# Reading a minibinder interface one mutation at a time

The target is a DUF4283 domain-containing protein from Brassicales: MALQAMIVDESDDIESYSEPSLCLDKAKELLALINLPTGLLPLKDMTEVGYNKTKGFVWMRMRSKIEHTFREIGRKVIYDTEITAFVEDRRMKRLTGVKSKELMIWVPVNDIFIKEKDPEKITFANSTGLSRTFKVSAFQCGD

The starting design is a 63-residue minibinder: MPVREAKREARRELEALRPEAARKHPDFDNDGALRELEALPNDDESARYIEAAFPFVRRLISQ

Computed backbone of the complex, before any changes:
Amino acid sequence: MALQAMIVDESDDIESYSEPSLCLDKAKELLALINLPTGLLPLKDMTEVGYNKTKGFVWMRMRSKIEHTFREIGRKVIYDTEITAFVEDRRMKRLTGVKSKELMIWVPVNDIFIKEKDPEKITFANSTGLSRTFKVSAFQCGD
Amino acid sequence: MPVREAKREARRELEALRPEAARKHPDFDNDGALRELEALPNDDESARYIEAAFPFVRRLISQ
């Protein structure tokens, strides 16, 4: 029940798409809109993308889990079949569906942000305090 | 804690956990974790990373 708690207001400005090629384009559009690198979520085989603009809530669904290696930083990340987050400028918070491999253990990533004062760096954080910071350039869309 | 002390403590803990990890979580690459630990730079950021990451290691093994 991924959206049940956050979609409660009839006046909410909600946008969603289910066409696979459109989903990917819209996900990249959303990342660009909030000033995050478009390669941050290297998703494929998407089945849905949605954005509640009023509440700042996003959801993304894929046919299967995706394991991706960000080669510039040597890090493996897994994206589950459903990813949700609250978004604001340069930030995804309360993120679900994303794990990073740390000391050979899959650790949930709950927060991704770029600080205004340090726009070349992007931070991935877990809710318990574990975090890693990398160059934004490692996440440029362009494969 | 100084990073070299943090590494020594983490290394000791990974070795102590090895038998239980092998039983409960055979997919856990203990040697890989040791290699990543040793490869961390010797700086304060790495020491903080180690301190923040090891509760996850312990939690995995204890479950």

The site is mostly strand, with short stretches of loop. The target presents hydrophobic side chains at Leu103, Met104, Ile105, Val107 and Leu130, along with polar or charged ones at Arg75, Glu102, Thr128, Arg132 and Thr133. The binder meets this surface with helix 2, helix 3 and the loop leading into helix 2.

All structures and outcomes here are computed, and none has been checked by experiment. Each trial makes a mutation in the parent sequence, meaning the best design so far, and is judged against it.

## 1. F56L

Binder Phe56, on helix 3, lies against target Val107, Asn126, Thr128 and Leu130. F56L gives a much better predicted binder.

Leu56 lets go of Asn126 but keeps the other partners, and neighbouring binder Val57 now reaches target Leu103. A smaller hydrophobic side chain may let the helix settle more comfortably on the strands. F56L is carried forward.

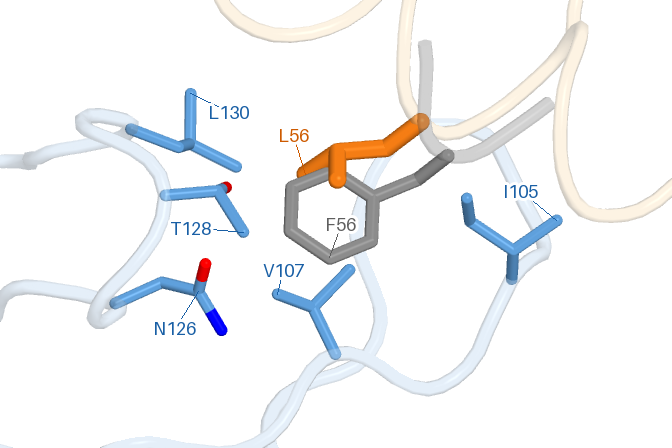
F56L, with the old side chain in gray, the new one in orange, and target Ile105, Val107, Asn126, Thr128 and Leu130 in blue. Throughout, dashed lines are the polar contacts of just the one model drawn; only those that persist from model to model count as bonds in the text.

## 2. F28Y

In the binder's loop, Phe28 touches target Met104 and Ile105. With F28Y, predicted binding goes up.

Tyr28 keeps those contacts and adds a hydrogen bond to the backbone of target Leu103. Elsewhere, binder Glu45 gains one to the backbone of target Thr133. The likely benefit is that the hydroxyl anchors the loop without giving up the ring's packing. F28Y joins F56L in the parent sequence.

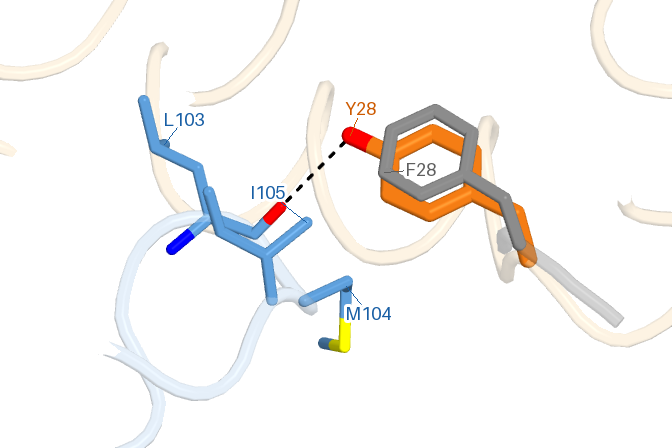
F28Y beside target Leu103, Met104 and Ile105.

## 3. Y28A

Y28A removes the ring that covers target Met104 and Ile105, along with the hydroxyl bonded to Leu103. In this variant, interaction with the target is expected to be strongly disfavoured.

Ala28 reaches only Met104. Binder Ile61 picks up that methionine too, but Asp29 and Glu36 lose it, and Tyr49 loses target Leu103. The ring seems to help organise the surrounding interface, and Tyr28 stays.

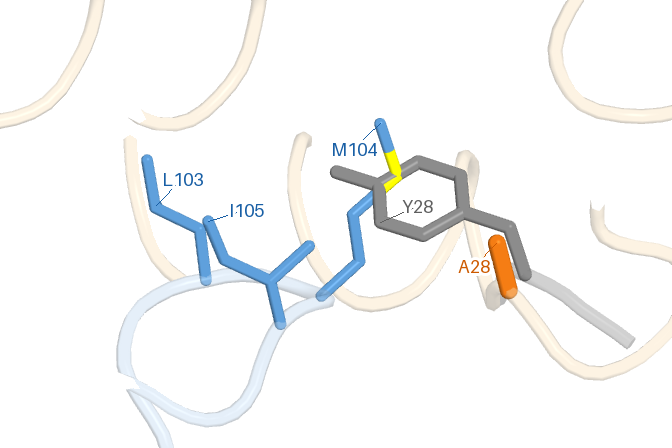
Y28A with target Leu103, Met104 and Ile105.

## 4. L40F

Binder Leu40 sits in a loop and only grazes target Arg75 and Arg132. Carrying L40F, the modelled complex appears far less stable than that of the parent sequence.

Phe40 does rest against Arg132, and binder Tyr49 gains target Ser131. However, contacts with target Leu103, Met104 and Leu130 thin out, and binder Glu36 ends up near the similarly negative target Glu102. The ring probably nudges the binder into a poorer position. Leu40 is kept.

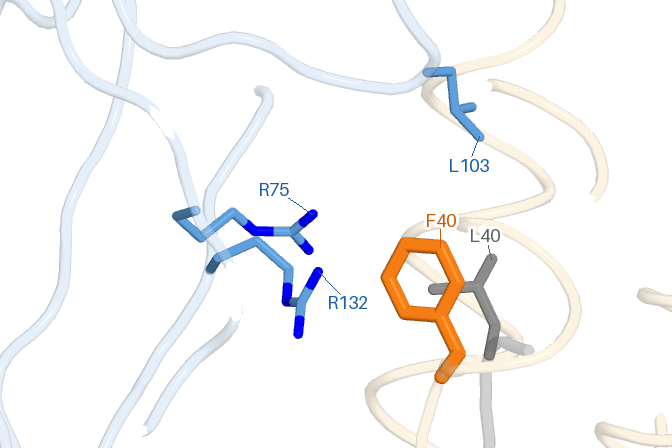
L40F near target Arg75, Leu103 and Arg132.

## 5. A52Y

Ala52, on binder helix 3, touches target Leu130. A52Y makes a worse binder in the prediction.

Tyr52 holds Leu130 and extends to target Gly129, while binder Phe54 loses target Leu103. Making room for the ring may tilt the helix, costing more than the extra surface returns. The parent sequence is unchanged.

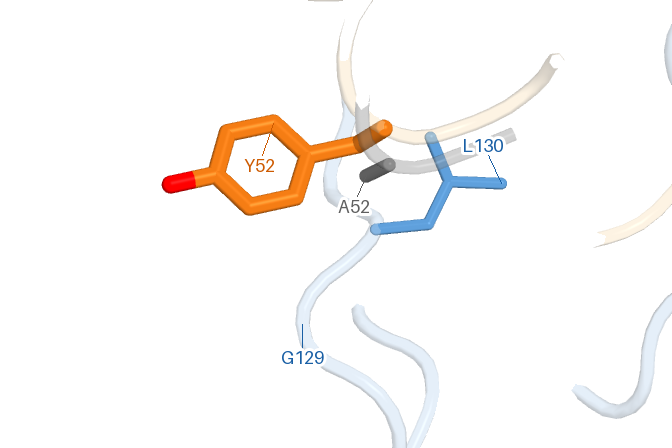
A52Y next to target Gly129 and Leu130.

## 6. V57F

Binder Val57, also on helix 3, nestles against target Leu103 and Ile105. On making V57F, computed binding drops sharply.

Phe57 retains only Ile105, which binder Ile61 now also touches. Binder Glu45 loses its hydrogen bond to target Thr133, and Leu56 leaves target Thr128. Losses so far apart suggest that the ring displaces the helix. Valine remains.

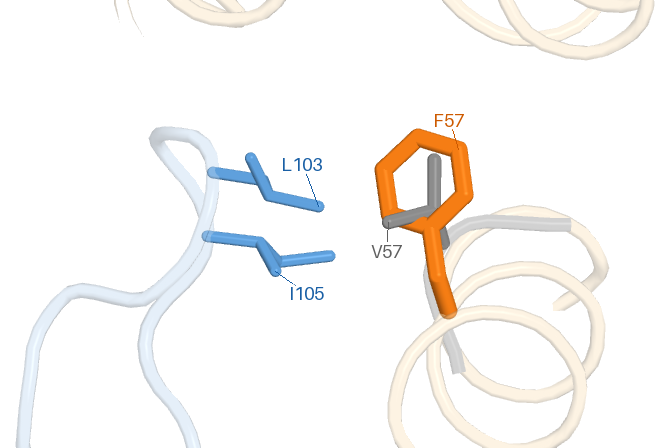
V57F with target Leu103 and Ile105.

## 7. L37W

Leu37, on binder helix 2, makes only marginal contact with target Leu103. Under L37W, the interaction is predicted to be heavily disfavoured.

Trp37 makes fuller contact with Leu103, but binder Phe54 loses its own. That exchange hardly explains so large a drop, though the indole may crowd the binder's helices. The mutation is dropped.

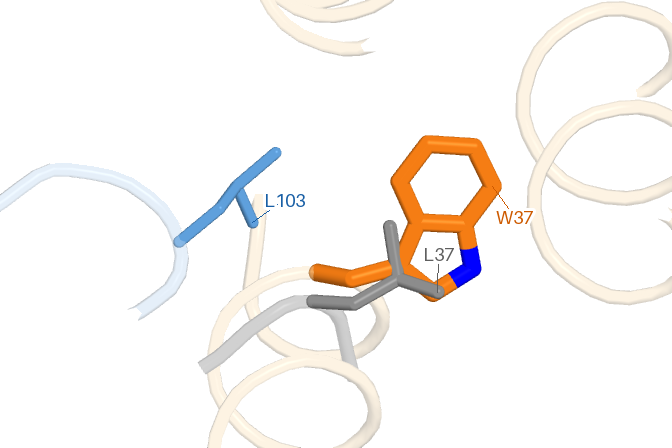
L37W beside target Leu103.

## 8. D29L

Binder Asp29 lies in the loop, against target Met104. With D29L in place, the complex is modelled as much less stable than the parent's.

Leu29 still touches Met104, and the bond from binder Glu45 to target Thr133 disappears. The local contacts offer no explanation. Aspartate often supports turns and the starts of helices, so it may be shaping this loop. Asp29 is retained.

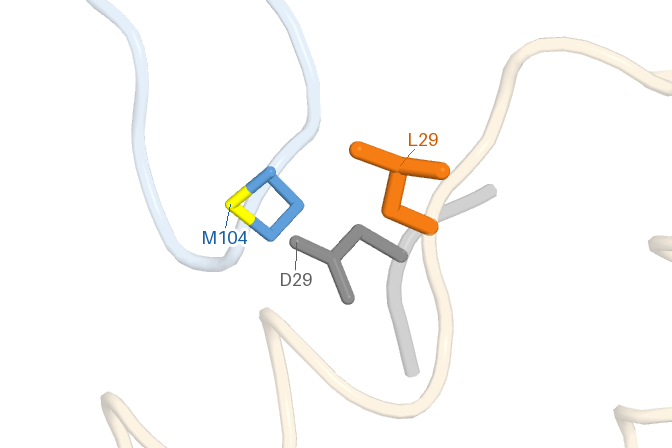
D29L next to target Met104.

## 9. Y28W

Y28W puts a larger aromatic where binder Tyr28 bonds to the target's Leu103 backbone and covers Met104 and Ile105. The result is a far worse predicted binder.

Trp28 keeps the packing but not the hydrogen bond. Binder Ala33, Glu45 and Leu56 also part from target Leu103, Thr133 and Thr128, respectively. Taken with phenylalanine and alanine, this suggests that the position rewards both a six-membered ring and a well-placed hydroxyl. Tyrosine stays.

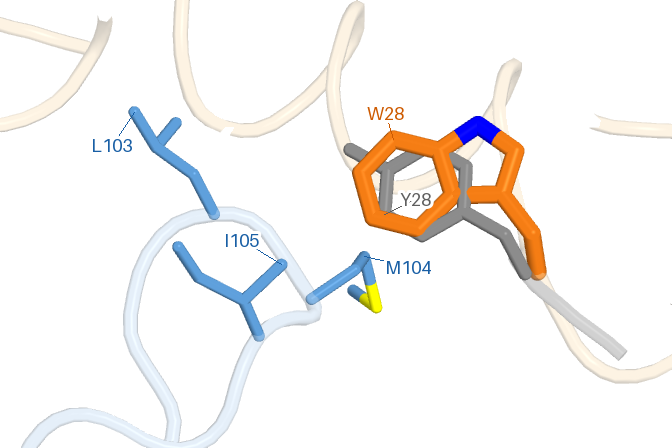
Y28W alongside target Leu103, Met104 and Ile105.

## 10. V57Y

This trial returns to binder Val57 and its contacts with target Leu103 and Ile105. For V57Y, predicted binding falls steeply.

Like phenylalanine, tyrosine keeps Ile105 and misses Leu103, and this time binder Ala53 comes off target Leu130. Both aromatics fare badly, which points to size and shape more than to the hydroxyl. The parent sequence keeps Val57.

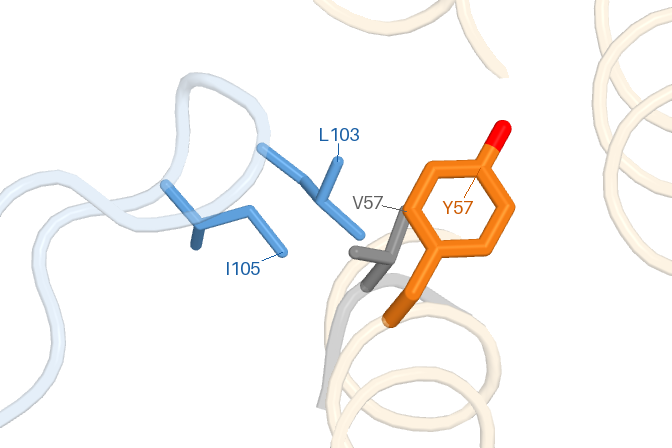
V57Y beside target Leu103 and Ile105.

## 11. A33V

Ala33, on binder helix 2, sits against target Leu103 and Met104. In the A33V variant, association is expected to be strongly disfavoured.

Val33 touches the same residues, but binder Asp29 loses Met104 and Glu45 loses its bond to target Thr133. There is probably room for little more than a methyl group, and valine also suits a helix less well. The mutation is not kept.

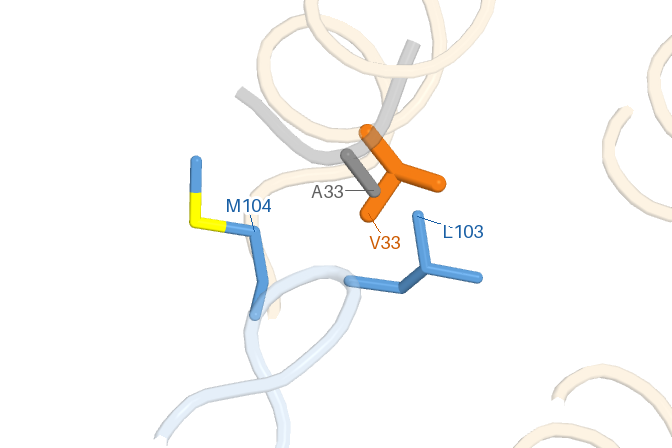
A33V with target Leu103 and Met104.

## 12. A52W

A52W replaces the binder methyl group that touches target Leu130 with an indole. The computed complex looks far less stable than that of the parent sequence.

Trp52 spreads over target Glu102, Leu130 and Arg132. Meanwhile, binder Tyr49 and Ala53 lose Leu130, and Leu56 loses target Thr128. As with tyrosine here, a big side chain seems to gain its contacts at its neighbours' expense. Ala52 remains.

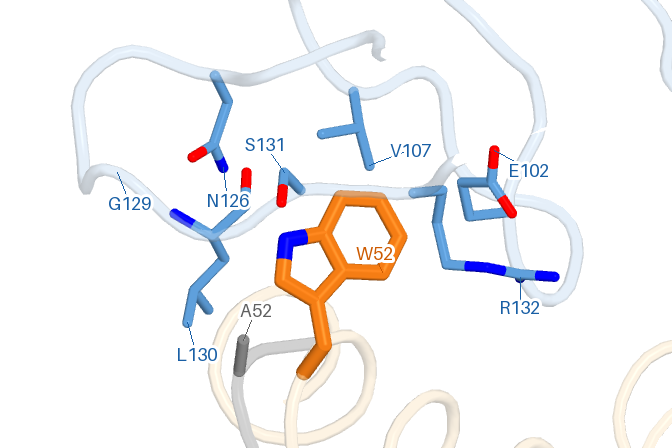
A52W among target residues including Glu102, Gly129, Leu130 and Arg132.

## 13. A16G

Ala16, on binder helix 1, has no consistent contact with the target. A16G brings essentially no change in predicted binding.

Gly16 makes no lasting contact either, which probably explains the indifference. Glycine tends to weaken helices, so this need not mean the fold is equally stable. The parent sequence stands.

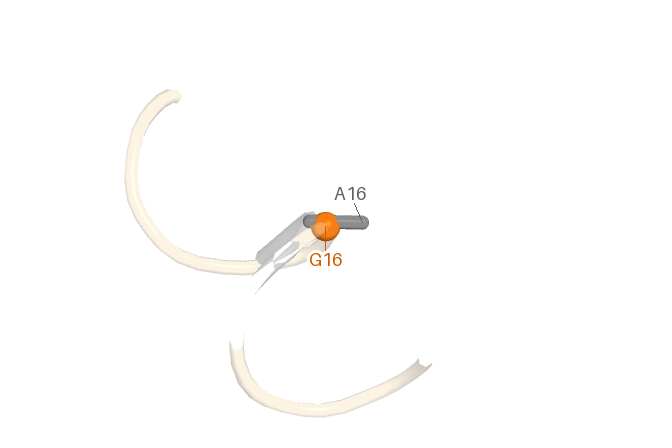
A16G, with no target residue near enough to be drawn.

## 14. A33I

A33I lengthens and branches binder Ala33, whose methyl meets target Leu103 and Met104. Modelled binding goes down a long way.

The prediction cannot place this variant reliably, so there are no new contacts to interpret. The outcome agrees with A33V and with the inference that this spot is too tight for a branched side chain. Alanine is kept.

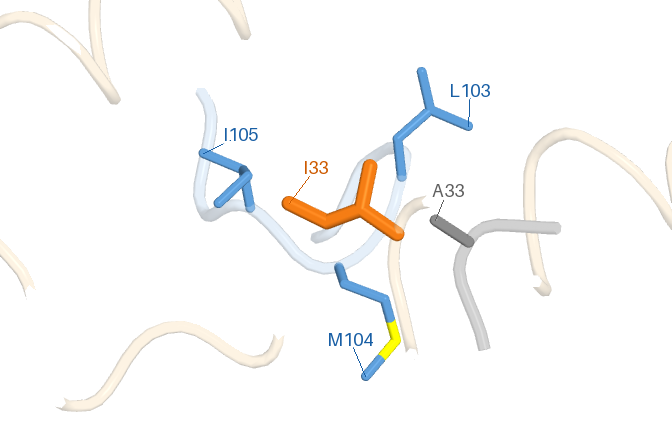
A33I near target Leu103, Met104 and Ile105.

## 15. Y49R

Tyr49, on binder helix 3, hydrogen-bonds to target Glu102 and lies against it as well as Leu103, Leu130 and Arg132. Under Y49R, the interaction is predicted to be greatly disfavoured.

No trustworthy bound arrangement emerges, so any reason is tentative. Arginine could in principle pair with Glu102, but it gives up the ring against the leucines and would bring positive charge near Arg132. Tyr49 stays.

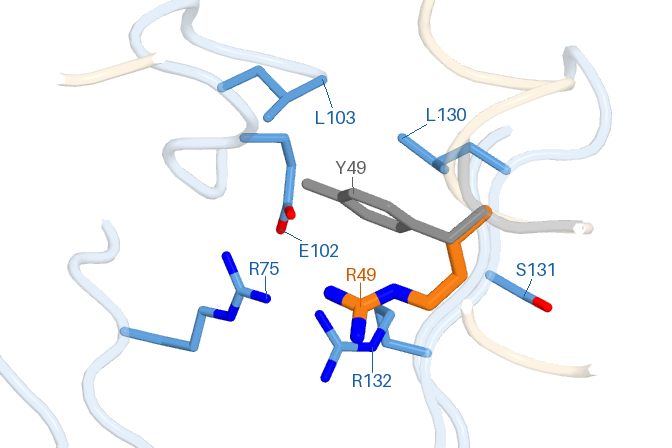
Y49R laid onto the parent's pose, with target Arg75, Glu102, Leu103, Leu130, Ser131 and Arg132.

## 16. F54M

Binder Phe54, on helix 3, contacts target Leu103. Carrying F54M, the modelled complex appears more stable than that of the parent sequence.

Met54 only brushes Leu103, so direct contacts do not account for the gain. A flexible side chain may fit better within the binder and ease the positioning of its neighbours. F54M is carried forward.

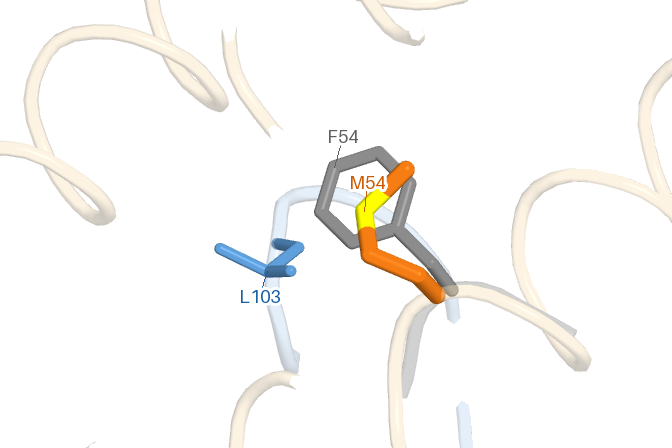
F54M beside target Leu103.

## What the predictions favour

The best design overall combines F28Y, F54M and F56L: MPVREAKREARRELEALRPEAARKHPDYDNDGALRELEALPNDDESARYIEAAMPLVRRLISQ

It is predicted to bind far better than the start, and its interface is modelled with confidence.

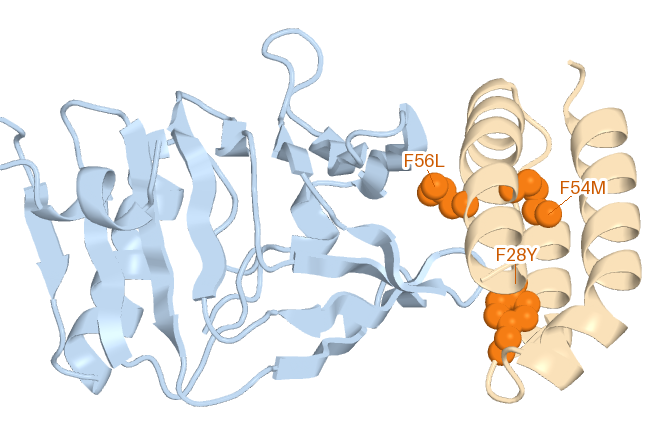
The whole final complex, with the target in pale blue, the binder in pale orange and the side chains that differ from the start as orange spheres.

The predictions favour a close fit of modestly sized hydrophobic side chains over the target's nonpolar patch. On binder helix 3, Ala52 and Ala53 cover target Leu130, and Leu56 spans target Val107, Thr128 and Leu130. Binder Val57 meets target Leu103 and Ile105, with Leu60 also on Ile105. On helix 2, Ala33 fits against target Leu103 and Met104. Methionine is preferred to phenylalanine at binder position 54, and aspartate to leucine at 29.

Polar anchors complete the modelled interface. Binder Tyr28 and Glu36 hydrogen-bond to the target's Leu103 backbone, and Glu36 also forms a salt bridge with target Arg75. Binder Tyr49 bonds to target Glu102, and Glu45 to target Thr133. Both tyrosines supply packing as well, and they outrank every alternative tried. The roles of binder Glu36, Glu45, Ala53 and Leu60 rest on modelled contacts alone, since none is mutated.

The main thing to avoid is added bulk: aromatics at binder positions 37, 40, 52 and 57, branched residues at 33, and tryptophan at 28. On this surface, a larger side chain can gain contacts of its own and still lower predicted binding, apparently by disturbing those around it.